# Side-chain substitutions in a minibinder against a DUF6382 domain-containing protein

The target was a DUF6382 domain-containing protein from Eubacteriales, or possibly a single domain of it.

Target sequence: MEILNNDFRLRLKEGSVKEFEKIVLSSGLCELFMPMGFVSCEDGELVSYNCSGYTPLRQCGLKDMRQALEILEKTFLLVSKAGEYLITPSRIMLTLDTIFYDRRTKRVRIAYVPMPQNRMNLQENMVTFIGEVGQQMSGKKREYLENVKKKIKENNYYINDIIHLIEELKRKIS

The binding site spanned the target's Lys18 to Leu29, Ser80 to Arg91, and patches around Leu122 and Ile159, mixing hydrophobic and polar side chains. The starting design was a three-helix minibinder of 66 residues.

Starting binder sequence: SKIEELQKELDEKEDEMKEDNKQMKIFFKSFKYKFKALKEELKKFPPGTPYKEIADRLAKLFRKLL

In silico complex, binder last:
């Protein structure tokens, strides 16, 4: 089946998204996540995301450090709020392909793709994601974000500290 | 049954979220109340209730809990 209206699709192993998560994510109330649809298929489950107006970060061509920091800040704020919707923050996959951006509104949304429970803790996931954003950028900007990752690890920062750091850095470069 | 499976998923998700909350030093005060409300609603369904009806009512309850 062809993709319509900028739909994003993934094939996931059966049972990757739990039935309760489907109930929550299909409720229509969660602005944090891309609206999801589920279709059973031969070797698993096809998950489609309604991406009208949103583009994966991989395709955004992030070159401006202020924009990169804003996107990081907004993404981590969404992750910090996921618990209100009974979605476990550490289960949220954070990649250039699963984080979506609307250039017109400057809003971020997450395509929920569950991480295995024992793969990475949330700090490691967030640090890895900062590195992926840095890989979209030029040498000095990439190095800047690598230093941010180092500071997070060395100080053992958790999500609120990381958000605060990024807010501070964003203000410094304005 | 499907109700028992959902109850087990809710219990497991709640435990997972407690561990996350502890490690992240973030406090989601309402998640325990939300899980409790959803589990209590699940107990109200007669045996054999179609899954779609269960899912729709849980979604409506969750909407009110936000």

All structures and outcomes described here were computed, and none was measured. Each mutant was built on the running best and compared with it, and substitutions always refer to the binder.

## 1. F28K

With F28K, the predicted affinity of the binder for the target stayed about where it was. Phe28, in the loop after the first helix, had rested against the target's Gly83 and Pro89, whereas lysine made no lasting contact. The aromatic contact appeared dispensable, and the starting design remained the running best.

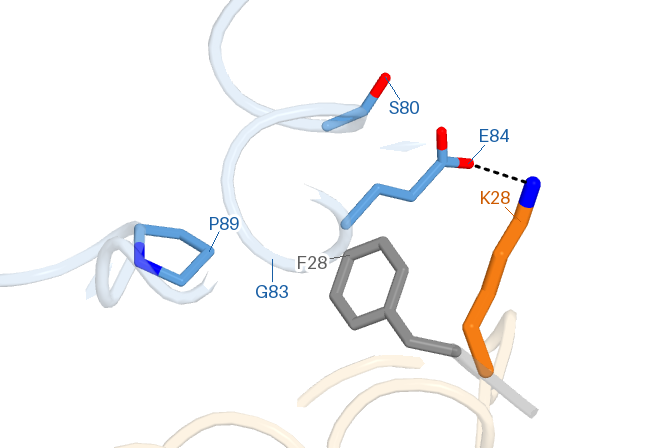
F28K near target Ser80, Gly83, Glu84 and Pro89, with the old side chain in gray, the new one in orange and target residues in blue. Each close-up shows one of several predicted models, with close polar atoms joined by dashes; a bond that most other predictions lack is treated as absent in the text.

## 2. K13T and D20L

The predicted outcome for K13T with D20L was a large loss. In the first helix, Lys13 had formed a salt bridge with target Glu21 and a hydrogen bond to target Thr88, while Asp20 had hydrogen-bonded to target Ser90. Threonine is short and uncharged, and a leucine side chain cannot hydrogen-bond. The mutant could not be placed reliably on the target, and this pair alone did not reveal which substitution was responsible.

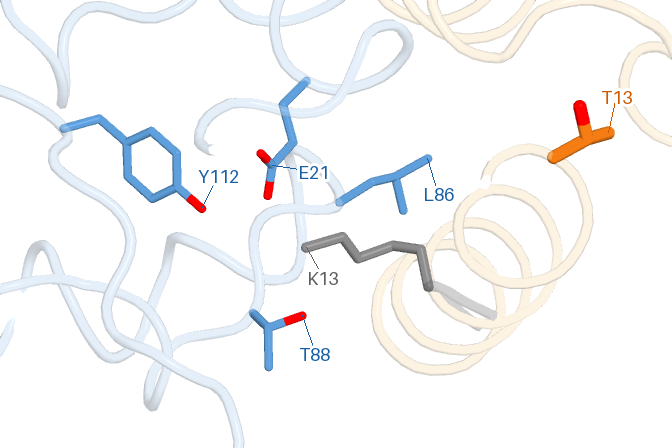
K13T laid onto the earlier design's pose, with target Glu21, Leu86, Thr88 and Tyr112.

## 3. L10F and L58D

The mutant combining L10F and L58D was predicted to bind about as well as the running best. In the first helix, Phe10 kept the contact that leucine had made with target Phe20. In the third, Asp58 gave up leucine's contact with target Ile23. New salt bridges elsewhere, from binder Glu12 to target Lys18 and binder Lys34 to target Glu84, may have offset the losses. Neither substitution was kept.

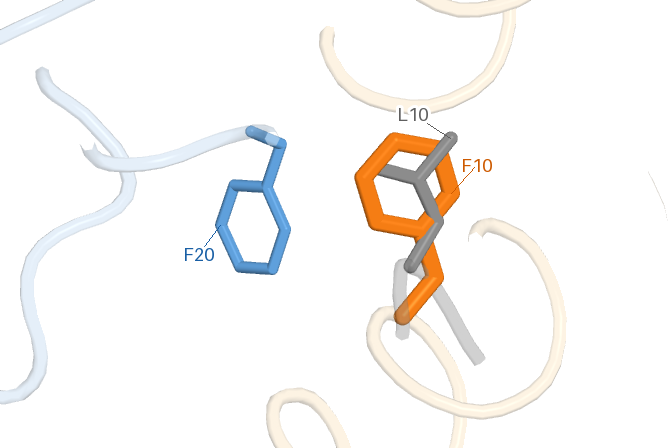
L10F beside target Phe20.

## 4. E16K and F31Y

When E16K and F31Y were introduced, the computed verdict was severe impairment. Glu16, in the first helix, had hydrogen-bonded to target Thr88 and paired with target Arg91. Phe31, in the second, had only grazed target Gly83 and Leu86. No trustworthy binding arrangement emerged for the mutant. Placing a positive charge beside the arginine was a plausible cause, although the tyrosine's added hydroxyl could not be excluded.

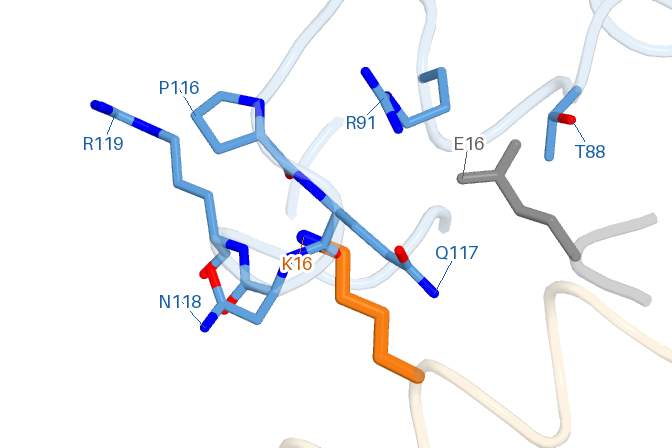
E16K laid onto the earlier design's pose, with target Thr88, Arg91 and Pro116 to Arg119.

## 5. L10Q

L10Q would, by prediction, compromise binding greatly. Binder Leu10 had lain against the ring of target Phe20, and with glutamine there the binder's position became uncertain. Since phenylalanine had been tolerated in mutant 3, the position seemed to need hydrophobic character more than one exact shape.

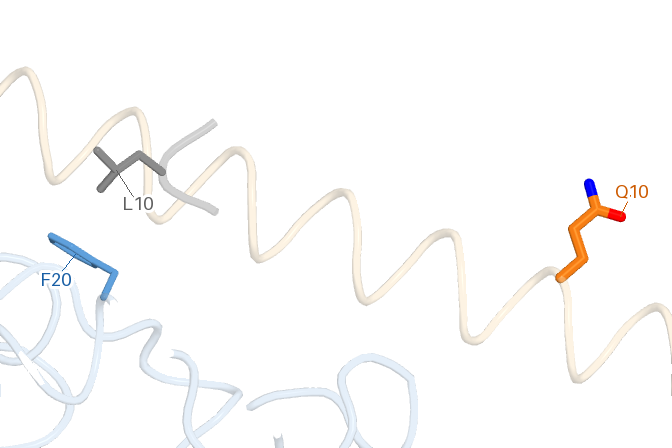
L10Q laid onto the earlier design's pose, with target Phe20.

## 6. I26P

With I26P, predicted affinity was essentially unchanged. Ile26, in the binder's first loop, had touched target Ile159. Proline did not, and binder Leu66 also lost contact with target Leu29. Neither contact appeared essential, but the substitution offered no advantage and was not kept.

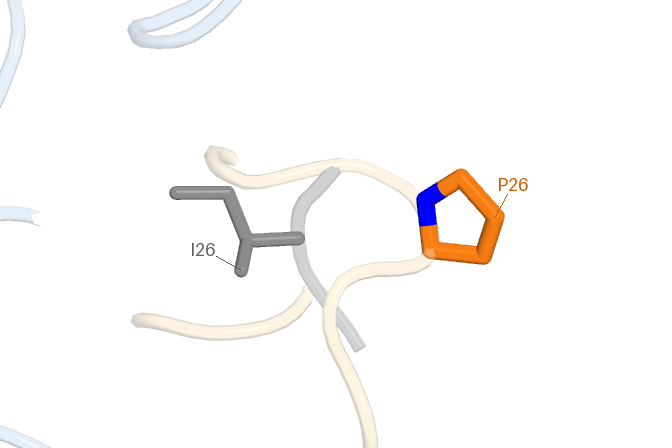
I26P, with the old binder laid onto the new pose and no target residue close enough to draw.

## 7. M17V and L66W

For M17V with L66W, the modelled outcome was a loss. Met17, in the first helix, had reached target Gly83, Leu86 and Ile87, while the shorter valine only brushed Gly83 and Thr88. At the binder's C-terminus, Leu66 had met target Leu29 and Tyr85. Tryptophan instead lay along target Glu84, Tyr85 and Leu86 and hydrogen-bonded to the Glu84 backbone, while binder Lys34 lost its own bond to that backbone. Either the shortened side chain or this rearrangement could have caused the decline.

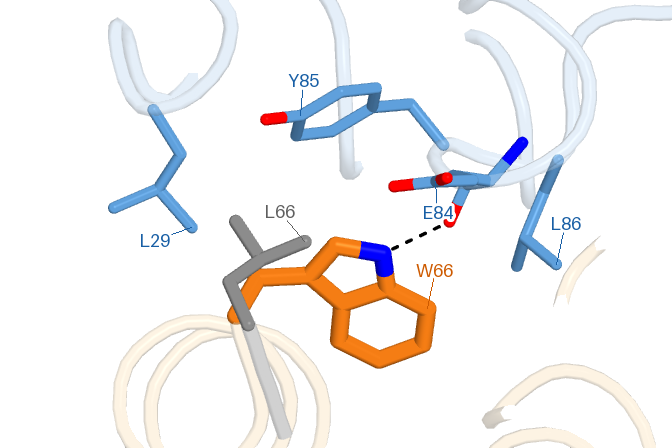
L66W with target Leu29, Glu84, Tyr85 and Leu86.

## 8. L58I

The L58I mutant was predicted to bind better than the running best. Leu58, in the third helix, had contacted target Ile23, and isoleucine reached both Ile23 and Phe20. Its different branching probably fitted this hydrophobic patch more closely, even though binder Arg63 lost a hydrogen bond to the backbone of target Ser27. Given that aspartate had been tolerated in mutant 3, the position looked like a useful but optional contact. L58I was carried forward.

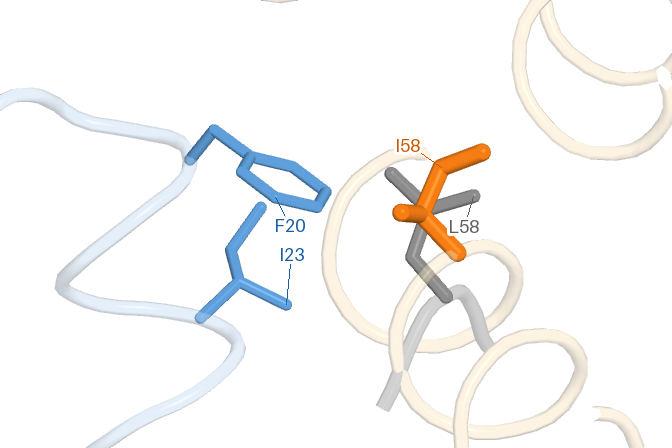
L58I with target Phe20 and Ile23.

## 9. K29R

When K29R was introduced, the predicted verdict was no appreciable change. Lys29, in the binder's first loop, had made a backbone hydrogen bond to target Glu84. Arginine preserved the charge but had no persistent partner on the target, suggesting that the bond contributed little. Lysine was retained.

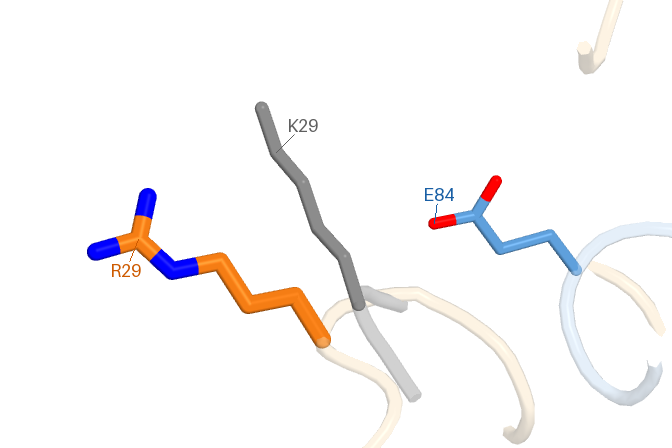
K29R near target Glu84.

## 10. K13L

K13L would be expected to leave binding much as it was. Leucine gave up the salt bridge to target Glu21 and the hydrogen bond to target Thr88, and instead leaned against target Lys18 and Phe20. Binder Glu16 lost its hydrogen bond to Thr88 and its close contact with target Arg91, while binder Glu12 gained a salt bridge to target Lys18. The new interactions may have compensated for the old, so lysine was apparently not essential. The running best was unchanged.

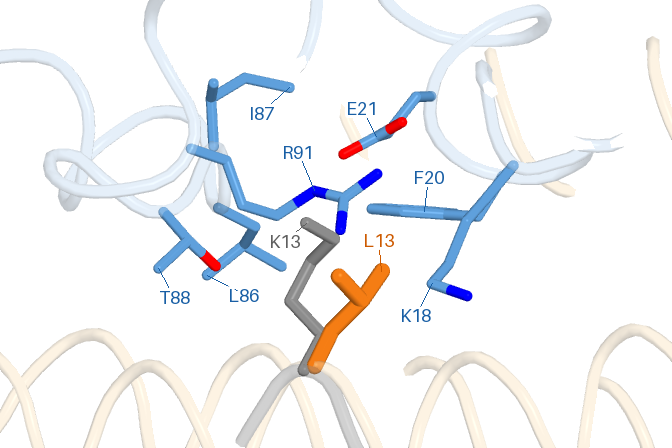
K13L with target Lys18, Phe20, Glu21, Leu86, Ile87, Thr88 and Arg91.

## 11. E9W

With E9W, predicted affinity fell sharply. Glu9, in the first helix, had lain against target Lys18 and Glu19 and hydrogen-bonded to the backbone of Glu19 and Phe20. Tryptophan touched target Lys18, Phe20 and Glu21 but made neither bond, and binder Leu6 lost contact with target Glu19. A carboxylate suits exposed backbone amides at the start of a helix, and a bulky ring evidently could not replace it.

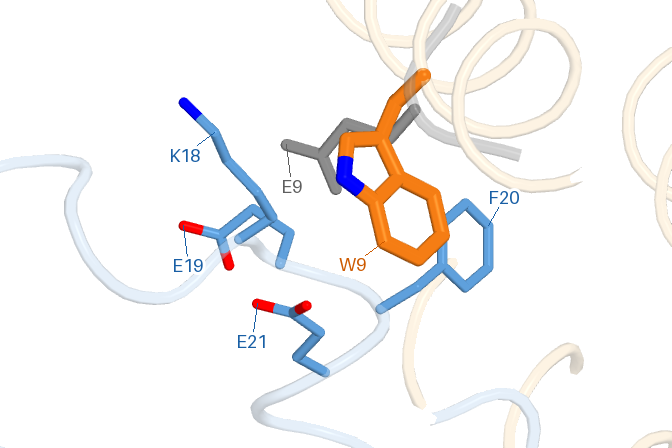
E9W with target Lys18, Glu19, Phe20 and Glu21.

## 12. A59L and F62I

The computed outcome for A59L with F62I, both in the third helix, was a gain. Ala59 had scarcely reached target Ile23, whereas leucine extended to Ile23, Ser27 and Leu29. Phe62 had contacted target Val24, Tyr85 and Leu86, of which isoleucine kept only Leu86. In the second helix, binder Leu38 gained contact with Leu86, while binder Lys34 lost that contact and its bond to the backbone of target Glu84. Redistributing hydrophobic bulk may have improved the fit, but neither substitution was tested alone. Both were carried forward.

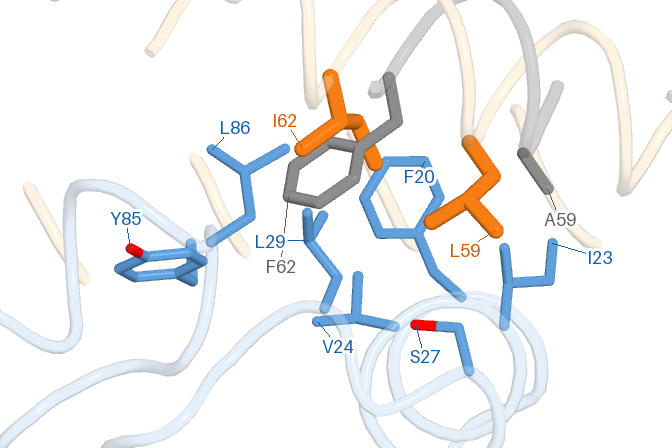
F62I and A59L with target Phe20, Ile23, Val24, Ser27, Leu29, Tyr85 and Leu86.

## 13. L10K and Y51F

The mutant carrying L10K and Y51F was predicted to bind far worse than the running best. Lysine put a charge where Leu10 had met target Phe20, and phenylalanine lacked the hydroxyl through which Tyr51, in the third helix, had bonded to target Glu19. The complex could not be modelled with confidence. The result agreed with L10Q in disfavoring polar residues at position 10, but left the importance of the hydroxyl unresolved.

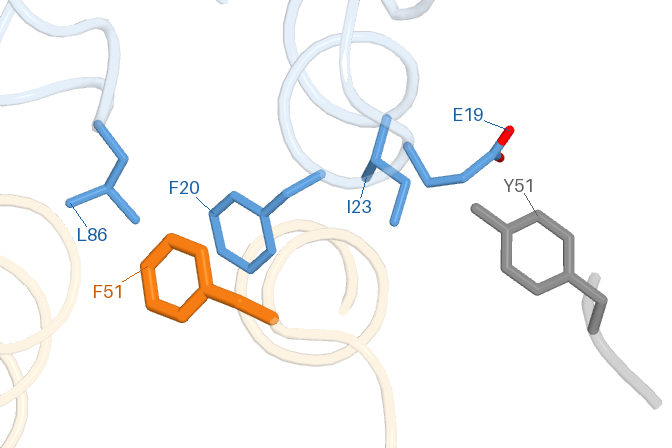
Y51F laid onto the earlier design's pose, with target Glu19, Phe20, Ile23 and Leu86.

## 14. L10F and I26Y

When L10F and I26Y were introduced, the predicted verdict was impairment. Phe10 again maintained contact with target Phe20. Ile26, which by then sat against target Pro89, Leu122 and Ile159, gave way to a tyrosine that touched target Asn160 instead. Binder Lys13 also left target Leu86 and approached the like-charged target Arg91. Proline had been tolerated at position 26, so tyrosine's bulk was a likelier problem than the loss of isoleucine, although L10F may also have contributed.

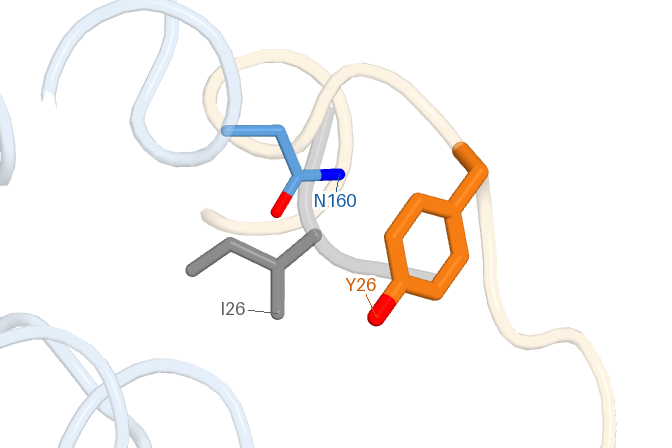
I26Y near target Asn160, with the old binder laid onto the new pose.

## 15. S30K

S30K would, according to the prediction, improve binding. Neither serine nor lysine at this loop position made a sustained contact with the target. Meanwhile, target Glu84 lost its backbone hydrogen bond from binder Lys29 and a salt bridge with binder Lys34. The contacts did not explain the gain. S30K was carried forward.

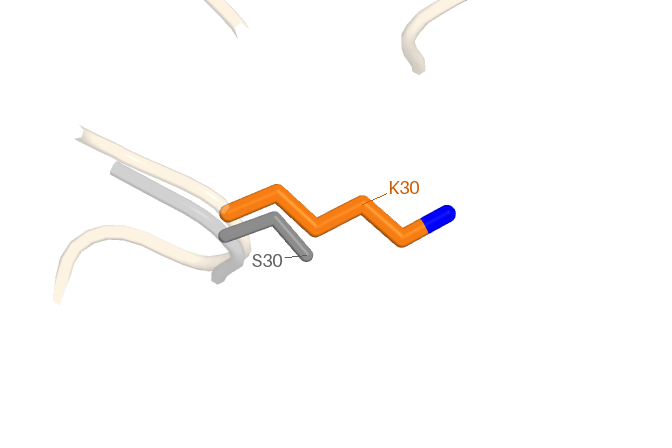
S30K, with no target residue close enough to draw.

## 16. D20L

With D20L, predicted affinity dropped steeply. Binder Asp20 had hydrogen-bonded to both the backbone and the side chain of target Ser90. Leucine could do neither, and no dependable placement was found for the mutant. These bonds probably anchored this end of the first helix, and their loss could have been enough to account for mutant 2. Aspartate was retained.

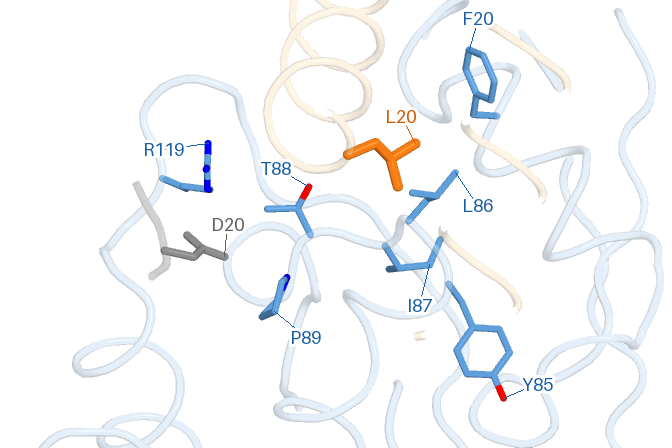
D20L laid onto the earlier design's pose, with target Phe20, Tyr85 to Pro89 and Arg119.

## The resulting design and what the target favored

The best design overall carried S30K, L58I, A59L and F62I. It was predicted to bind far better than the starting design, with a confidently modelled interface.

Final binder sequence: SKIEELQKELDEKEDEMKEDNKQMKIFFKKFKYKFKALKEELKKFPPGTPYKEIADRILKLIRKLL

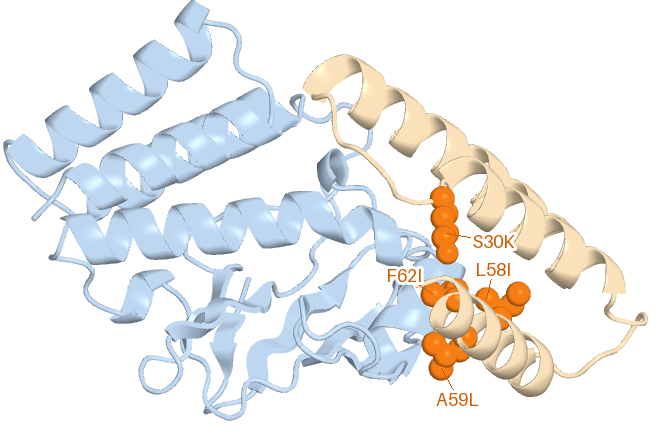
The whole final complex, with the target in pale blue, the binder in pale orange and side chains that differ from the start as orange spheres.

The predictions favored a first helix held by two acidic residues, Glu9 against the backbone of target Glu19 and Phe20, and Asp20 against target Ser90. Between them, binder position 10 needed a hydrophobic side chain facing target Phe20. In the third helix, they favored branched aliphatic residues at positions 58, 59 and 62, the last two as a pair, covering target Phe20, Ile23, Leu29 and Leu86. Lysine was preferred to serine at position 30 for no evident reason, while positions 13, 28 and 29 tolerated the single substitutions tried.

The changes most clearly disfavored were hydrophobic replacements for the acidic anchors and polar residues at position 10. On weaker evidence from paired substitutions, the predictions also favored keeping binder Glu16, Met17, Phe31, Tyr51 and Leu66, and avoiding a bulky aromatic side chain at position 26.